# Nanobody variants against a STAS/SEC14 domain-containing protein

The target was a STAS/SEC14 domain-containing protein from Verrucomicrobiota.

Target sequence: MPYRISWKPHYVIFQYYGCVTSEDIIESNKQVYGDPRFDDLRWELVNFDQTESVAFRPQDIRLIAFMDKAAAHSNPHITIAFVGKTEVLDEAVKAYDSAGAHPSWQTVHFDSEDEAIKYITQS

Starting nanobody sequence: QLQLVESGGGLVQAGGSMRLSCAASGSPSDAIMGWHRQAPGKQRELVAAIYMFNIGYDDSVKGRFTISRDNTKNTVYLQMNSLKVEDTAVYYCARLIYVRRQFYVYWGQGTQVTVSS

Backbone model:
């Protein structure tokens, strides 16, 4: 599988590997949004550190943002922690932010997973 | 059962215009409504989507296509202007709704759009 989902007491980690498609993002998001633990979730840690490439178009990112807006009506308290430094991901993240910048979920960017976890667990 | 019925397709010359309609059996205002297309030998791709007051387009149709909805008629439209031969495809309406932590997707049967040079 090109991704792994790890539930923690106060956050969930989406780890992505290799070549990541928009369908991988959609399916992993649906798995979390369909889990009862989603209702009390406050943080999503989205880790692209082991992602080698992405294979999705800007309109796919806009669809993902629309799906997140729909989920946010059910839980408006999520902050998304993006982890990664690849230039390929910068355009995807910019498209995500602009496509529906702020239903109610905020995004924060970190260079490493350890920094993100430290921030999440100390907030 | 919720149904989506596309109409308005057909044959048109390049540079021409066409409007597709998607009639839903229930209100489209609470769903992500989208138009997808599938050209011969290619995968289905999202062309335009609307949710609440937000609209998104594929770069290849931006400025030429307009998605809109009429909630009084439970209908979503795709206005296609300045059509190109590469716009030839079967166009599908899709409804995506999040209810009780589940995403449900509904597809129309598709309508053929053929753009001749």
């Amino acid at each position: 599988m090109p991704y792994r989902i790890s539930w923690k007491p106060h956050y969930v980690i989406f780890q992505y590997y290799g070549c990541v498609t928009s369908e991988d993002i959609i399916e992993s998001n649906k798995q979390v949004y369909g889990d009862p633990r989603f209702d009390d979730l406050r943080w999503e840690l989205v880790n692209f550190d082991q992602t080698e490439s992405v294979a999705f178009r800007p309109q796919d990112i806009r669809l993902i943002a629309f799906m997140d807006k729909a989920a946010a009506h059910s839980n408006p308290h999520i902050t998304i922690a993006f982890v990664g430094k690849t230039e390929v991901l910068d355009e995807a993240v910019k498209a995500y932010d602009s496509a529906g910048a702020h239903p109610s979920w905020q995004t924060v960017h970190f260079d490493s997973e350890d920094e993100a976890i430290k921030y999440i667990t100390q907030s | 059962q919720l149904q989506l019925v596309e109409s308005g397709g057909g044959l048109v010359q390049a540079g021409g215009s066409m409007r597709l309609s998607c009639a839903a059996s229930g209100s489209p205002s609470d769903a992500i409504m989208g138009w997808h297309r599938q050209a011969p030998g290619k995968q289905r791709e999202l062309v335009a989507a609307i949710y609440m007051f937000n609209i998104g387009y594929d770069d290849s149709v931006k400025g030429r296509f307009t998605i809109s909805r009429d909630n009084t008629k439970n209908t979503v439209y795709l206005q296609m202007n300045s059509l190109k031969v590469e716009d030839t495809a079967v166009y599908y309406c899709a409804r995506l709704i999040y209810v009780r932590r589940q995403f449900y997707v509904y597809w129309g049967q598709g309508t053929q759009v053929t753009v001749s040079s």

All structures and effects on binding below were computed, so they are plausible estimates and not measurements.

## CDR2 and CDR3 along the target's helices

Trial 1 made the edit D58N in CDR2 of the starting design, where Asp58 had rested against the target's Gln59 and hydrogen-bonded to it. When D58N was introduced, the predicted complex was tighter, and the variant became the incumbent, the best design so far and the base for further edits. Asn58 only grazed Gln59, so the contacts did not explain the gain.

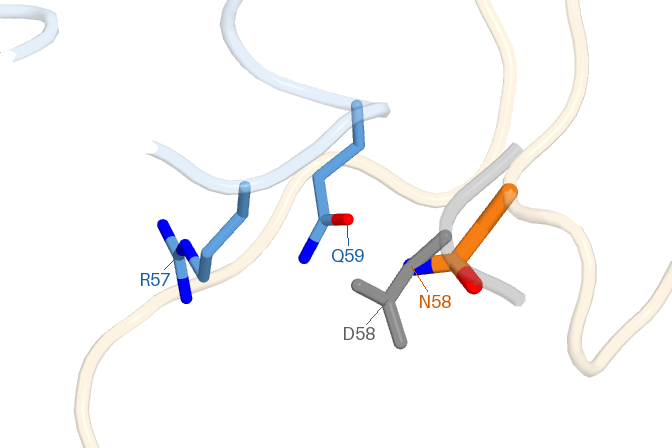
D58N beside target Arg57 and Gln59, with the old side chain in gray, the new one in orange and target residues in blue. Dashes in these pictures mark polar contacts in a single prediction; only those that persist from model to model count as bonds in the text.

Trial 2 tested G56M/F103M. Gly56 in CDR2 had brushed target Phe66 and Ala99, while Phe103 in CDR3 had packed against target Lys30, Tyr33 and Met67. For this variant, the predicted affinity declined sharply, and the incumbent stayed. No reliable binding pose emerged. A flexible methionine may have replaced the flat ring poorly, but the two edits could not be separated.

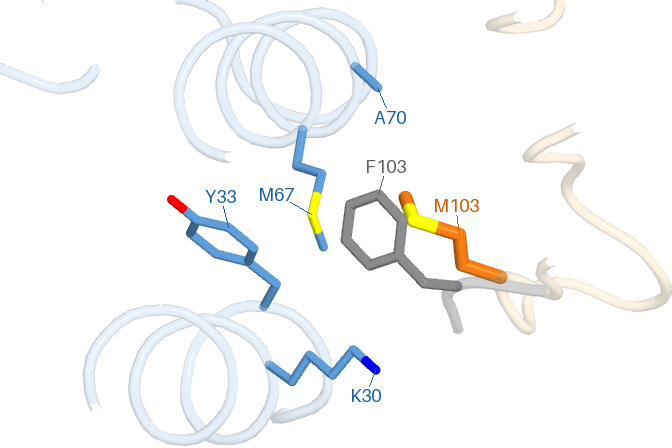
F103M, laid onto the earlier design's pose, with target Lys30, Tyr33, Met67 and Ala70.

Trial 3 tested N54D/R101G. Asn54 in CDR2 had touched target Phe66 and Ala101 and hydrogen-bonded to the backbone of target Gly100. Arg101 in CDR3 had lain against target Gly34 and Pro36 and formed a salt bridge with Asp39. Following these edits, the binder was predicted to bind more weakly, and neither was kept. Asp54 formed a salt bridge with target Lys69, while Gly101 made only a backbone hydrogen bond to Gly34. Losing the arginine's packing and charge probably outweighed the new ion pair.

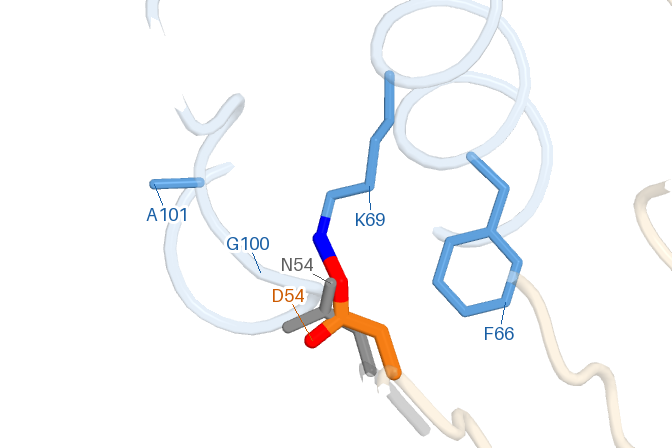
N54D with target Phe66, Lys69, Gly100 and Ala101.

Trial 4 made Y51G in CDR2, where Tyr51 had spread across target Phe66, Lys69, Ala70 and His73. The computed binding outlook was strongly negative, and the tyrosine stayed. The variant could not be placed on the target with confidence. Glycine has no side chain, so the edit presumably uncovered this helical surface and may also have loosened the loop.

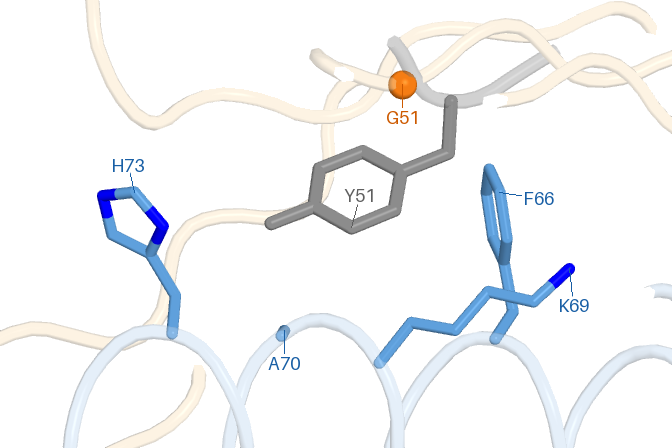
Y51G with target Phe66, Lys69, Ala70 and His73.

## CDR3 near target Tyr33 and Asp39, and CDR1 near Phe66

Trial 5 made R101K, replacing the CDR3 arginine that had met target Gly34, Pro36 and Asp39. Given this edit, the variant was expected to roughly equal the incumbent in binding, and it was not adopted. Lys101 kept the Gly34 contact and the salt bridge to Asp39 but lost Pro36, and the binder's Tyr98 lost contact with target Ser74. This suggested that positive charge mattered more here than arginine's exact shape.

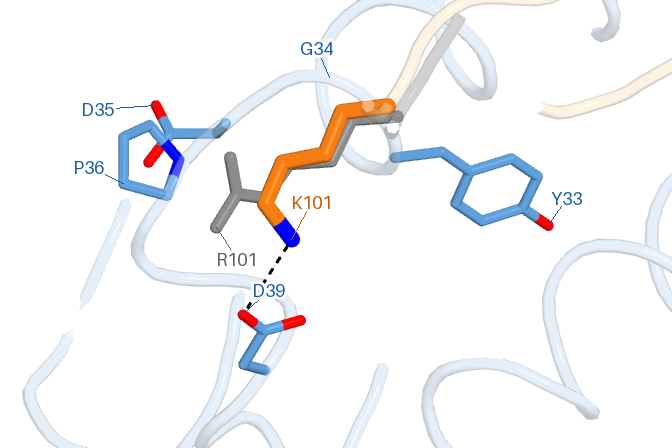
R101K with target Tyr33, Gly34, Asp35, Pro36 and Asp39.

Trial 6 made I32Y in CDR1, where Ile32 had sat against target Phe66 and Met67. When I32Y was introduced, the modelled complex was far weaker, and the edit was dropped. There was no dependable pose to inspect. A large ring tipped with a hydroxyl probably did not fit the hydrophobic space that isoleucine had occupied.

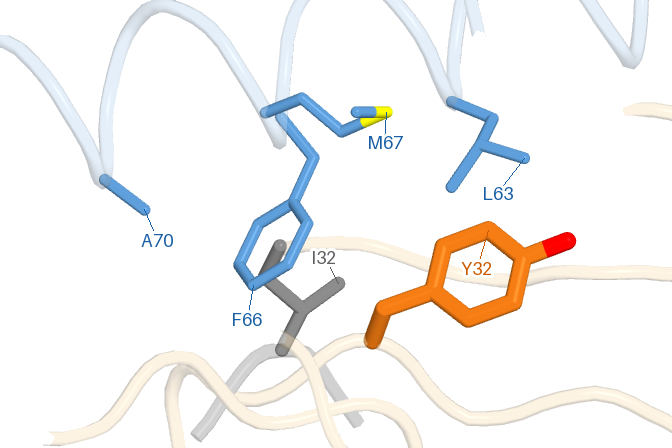
I32Y with target Leu63, Phe66, Met67 and Ala70.

Trial 7 tested Y98M/R101N in CDR3. Tyr98 had packed against target Tyr33, Ala70, Ala71 and Ser74 and hydrogen-bonded to the Tyr33 backbone, while Arg101 had touched target Gly34 and Pro36 and paired with Asp39. For this variant, the computed affinity fell steeply, and the incumbent stood. Its position on the target was uncertain. Methionine lacks the ring and hydroxyl, and asparagine lacks the charge, so either loss could have contributed.

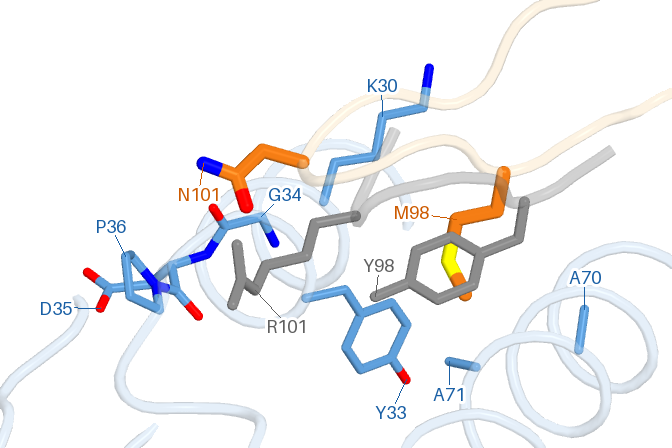
Y98M/R101N, laid onto the earlier design's pose, with target Lys30, Tyr33, Gly34, Asp35, Pro36, Ala70 and Ala71.

Trial 8 tested I32V/Y98M, shortening the isoleucine that had met target Phe66 and Met67 and replacing the tyrosine lodged between target Tyr33 and Ala70. Following these edits, the binder was predicted to bind much more weakly, and both were discarded. Again no trustworthy pose resulted. Y98M was common to this trial and the previous one, which pointed toward a need for the tyrosine, although the edit was never tested alone.

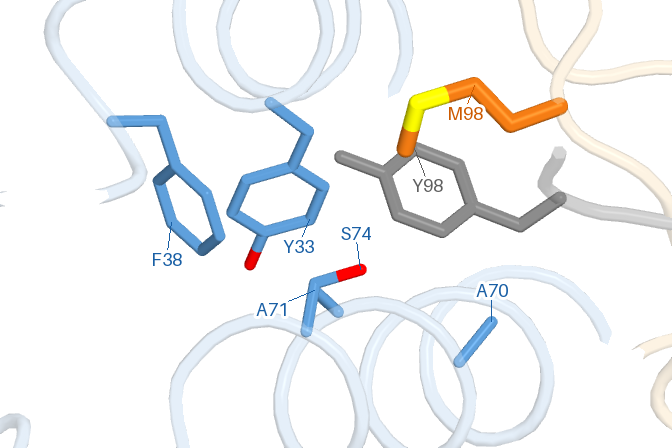
Y98M with target Tyr33, Phe38, Ala70, Ala71 and Ser74.

## Around target Lys69 and Lys30

Trial 9 tested N54D/N58D in CDR2. Asn54 had contacted target Phe66, Gly100 and Ala101, and Asn58 had grazed target Gln59. The predicted binding outlook was neutral, so the incumbent remained. Asp54 formed a salt bridge with target Lys69 in place of its former contacts, and Asp58 only skimmed target Gln59 and Arg62. Elsewhere, target Arg57 switched partners from the binder's Arg44 to Glu45, and the binder's Met52 left target His73. A gain at position 54 may have offset the reversal of D58N.

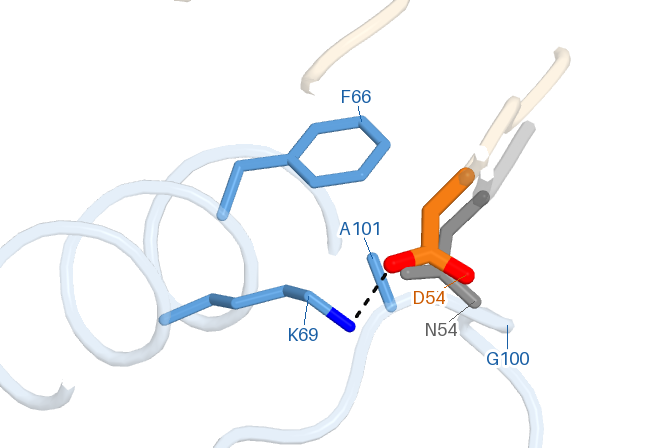
N54D beside target Phe66, Lys69, Gly100 and Ala101.

Trial 10 tested M52E/V105D. Met52 in CDR2 had leaned on target His73, and Val105 in CDR3 had made no consistent target contact. Given these edits, the variant was expected to surpass the incumbent in binding, and it took its place. Glu52 formed a salt bridge with target Lys69 and a hydrogen bond to His73, while Asp105 paired with target Lys30. The binder's Asn54 gained a hydrogen bond to Lys69, and its Tyr98 lost target Ser74. Matching two lysines with carboxylates probably helped, though neither edit could be credited alone.

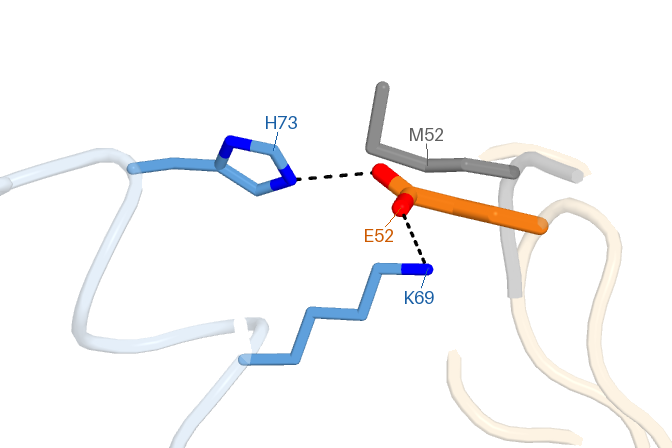
M52E with target Lys69 and His73.

Trial 11 tested N54I/F103Q. Asn54 had touched target Phe66 and hydrogen-bonded to Lys69, and Phe103 had nestled among target Lys30, Tyr33, Met67 and Ala70. When the pair was introduced, the predicted complex was much weaker, and neither edit was kept. No convincing pose was found. Isoleucine's side chain cannot hydrogen-bond to lysine, and glutamine put a polar amide into a largely nonpolar site, so both were plausible causes.

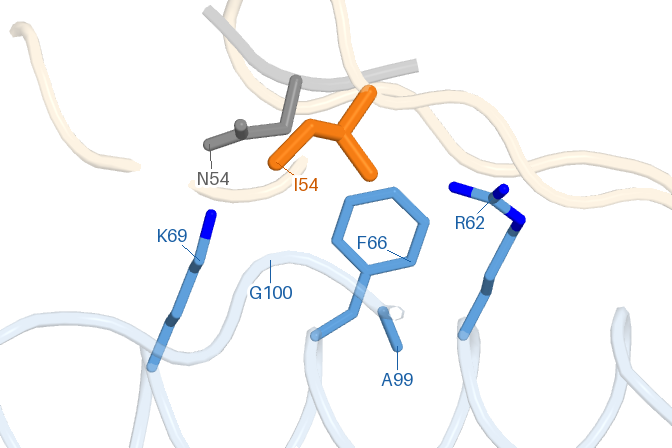
N54I with target Arg62, Phe66, Lys69, Ala99 and Gly100.

## The patch at target Phe66 and Met67, and its surroundings

Trial 12 tested I32L/R101Y. Ile32 had packed against target Phe66 and Met67, and Arg101 had reached over target Gly34 and Pro36 to Asp39. For this variant, the predicted affinity declined greatly, and the incumbent held. Leu32 kept Phe66 but traded Met67 for target Leu63. Tyr101 lay against Pro36 and Asp39, with a hydrogen bond replacing the salt bridge. The binder's Tyr51 and Tyr98 gained contacts, while its Phe103 lost target Ala70. The missing charge, the shifted hydrophobic packing or both apparently cost more than the added contacts returned.

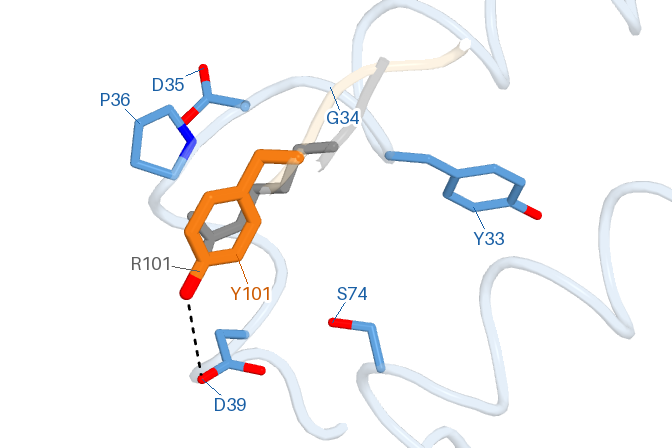
R101Y with target Tyr33, Gly34, Asp35, Pro36, Asp39 and Ser74.

Trial 13 made Y57W in CDR2, where Tyr57 had hydrogen-bonded through its backbone to target Arg62. Following Y57W, the binder was expected to bind about as strongly as before, and the tyrosine was retained. Trp57 made the same bond, and the binder's Asn58 settled against target Gln59. Because position 57 engaged the target through its main chain, the choice of ring probably mattered little.

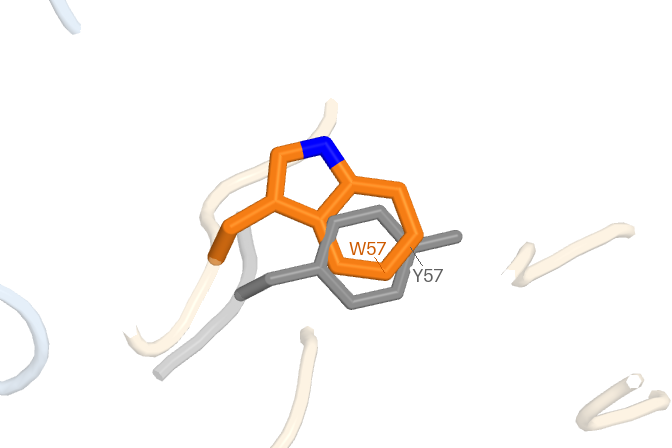
Y57W, with no target residue close enough to be drawn.

Trial 14 tested Y51S/F103H. Tyr51 had covered target Phe66, Lys69 and Ala70, and Phe103 had met target Lys30, Tyr33, Met67 and Ala70. The modelled binding outlook was very unfavorable, and both edits were dropped. The variant had no well-defined pose. Serine, like glycine earlier, removed the ring at position 51, and histidine is smaller and more polar than phenylalanine, so packing may have suffered at both sites.

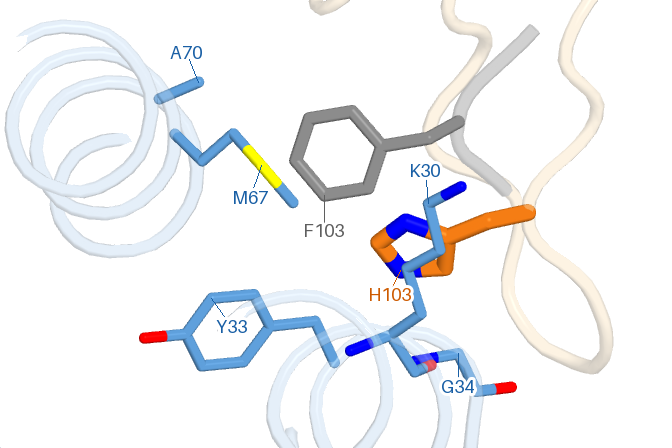
F103H with target Lys30, Tyr33, Gly34, Met67 and Ala70.

## CDR2 along target Gln59 to Lys69

Trial 15 tested N54D/G56I. Asn54 had contacted target Phe66 and Lys69, while Gly56 had scarcely reached target Arg62 and Phe66. Given these edits, the variant was expected to bind better than the incumbent, and both were carried forward. Asp54 formed a salt bridge with Lys69 and touched target Phe66 and Ala101. Ile56 packed against target Arg62, Leu63 and Phe66, and Asn58 moved against target Gln59. Isoleucine plausibly filled space that glycine had left empty, though its share was not isolated. Methionine at this position had fared badly in trial 2, perhaps because of its shape or the accompanying F103M.

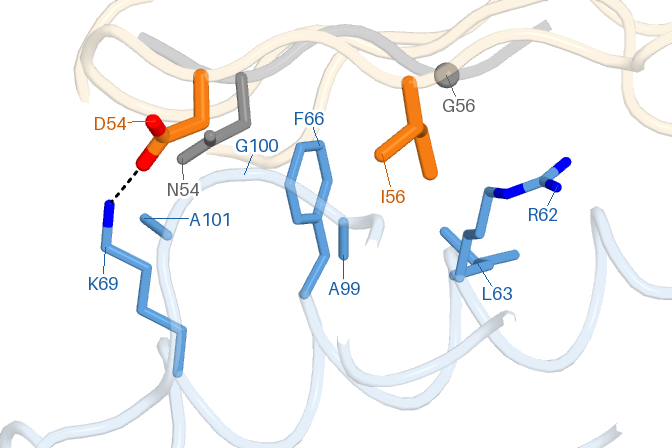
N54D/G56I with target Arg62, Leu63, Phe66, Lys69, Ala99, Gly100 and Ala101.

Trial 16 tested A49I/I55L in CDR2. Ala49 had sat against target Phe66, and Ile55 had brushed Phe66 and target Ala99. When these edits were introduced, the computed complex was weaker, and the incumbent stayed. Ile49 reached target Leu63 as well as Phe66, but the binder's Ile56 lost Leu63, and Leu55 only grazed Phe66. The bulkier residue at position 49 may have competed with Ile56 for the same surface.

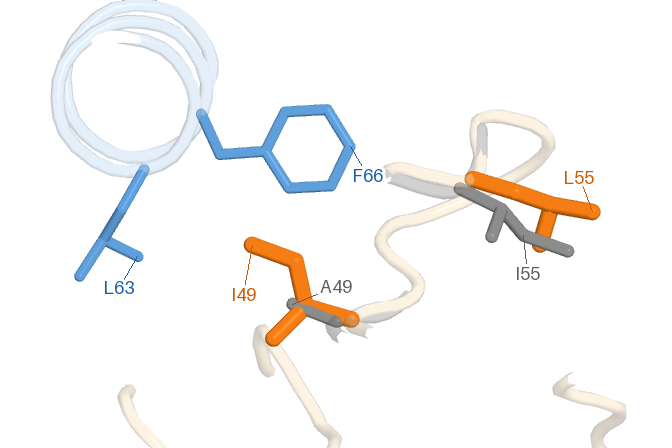
A49I/I55L with target Leu63 and Phe66.

Trial 17 tested I50L/N58P in CDR2. Ile50 had made slight contact with target Phe66, and Asn58 had rested on target Gln59. For this variant, the predicted affinity declined, and neither edit was adopted. Leu50 and Pro58 kept those contacts, but the binder's Asp54, Ile56 and Tyr57 lost target Ala101, Leu63 and Arg62, respectively. New contacts elsewhere, including a salt bridge from the binder's Asp105 to target Lys30, did not compensate. Proline restricts the backbone and may have distorted this stretch, although I50L could also have contributed.

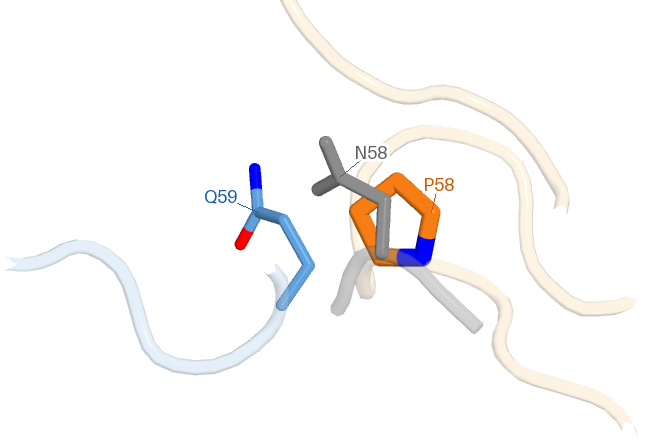
N58P with target Gln59.

## The whole interface

The best design was the incumbent from trial 15, carrying M52E/N54D/G56I/D58N/V105D. It was predicted to bind far better than the start, with a confidently modelled interface.

Final sequence: QLQLVESGGGLVQAGGSMRLSCAASGSPSDAIMGWHRQAPGKQRELVAAIYEFDIIYNDSVKGRFTISRDNTKNTVYLQMNSLKVEDTAVYYCARLIYVRRQFYDYWGQGTQVTVSS

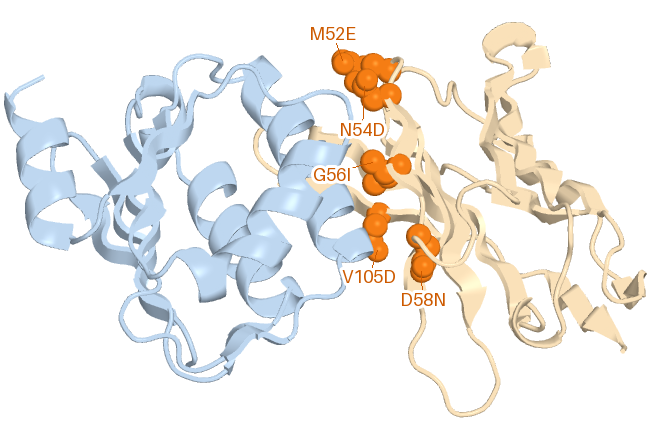
The final complex, with the target in pale blue, the binder in pale orange and side chains that differ from the start as orange spheres.

The predictions favored a binder that covered the target's hydrophobic helical surface at Leu63, Phe66, Met67 and Ala70. The binder's aliphatic Ile32, Ile56 and Leu96, its small Ala49 and its aromatic Tyr51 did much of this, while its Tyr98 and Phe103 linked that surface to target Tyr33.

Around this core, they favored complementary charges: acidic binder residues at 52 and 54 facing target Lys69, and arginine or lysine at 101 facing target Asp39. The case for the binder's Asp105 was less certain, since its salt bridge to target Lys30 was absent from the final model. Asparagine was preferred at binder position 58 for no evident structural reason, and position 57 accepted tyrosine or tryptophan.

The predictions argued most directly against removing the side chain of the binder's Tyr51 or placing tyrosine at position 32. Variants that replaced its Tyr98 or Phe103, removed the charge at 101, enlarged Ala49 or put proline at 58 were also predicted to bind worse, though each carried a second edit that may have shared the blame.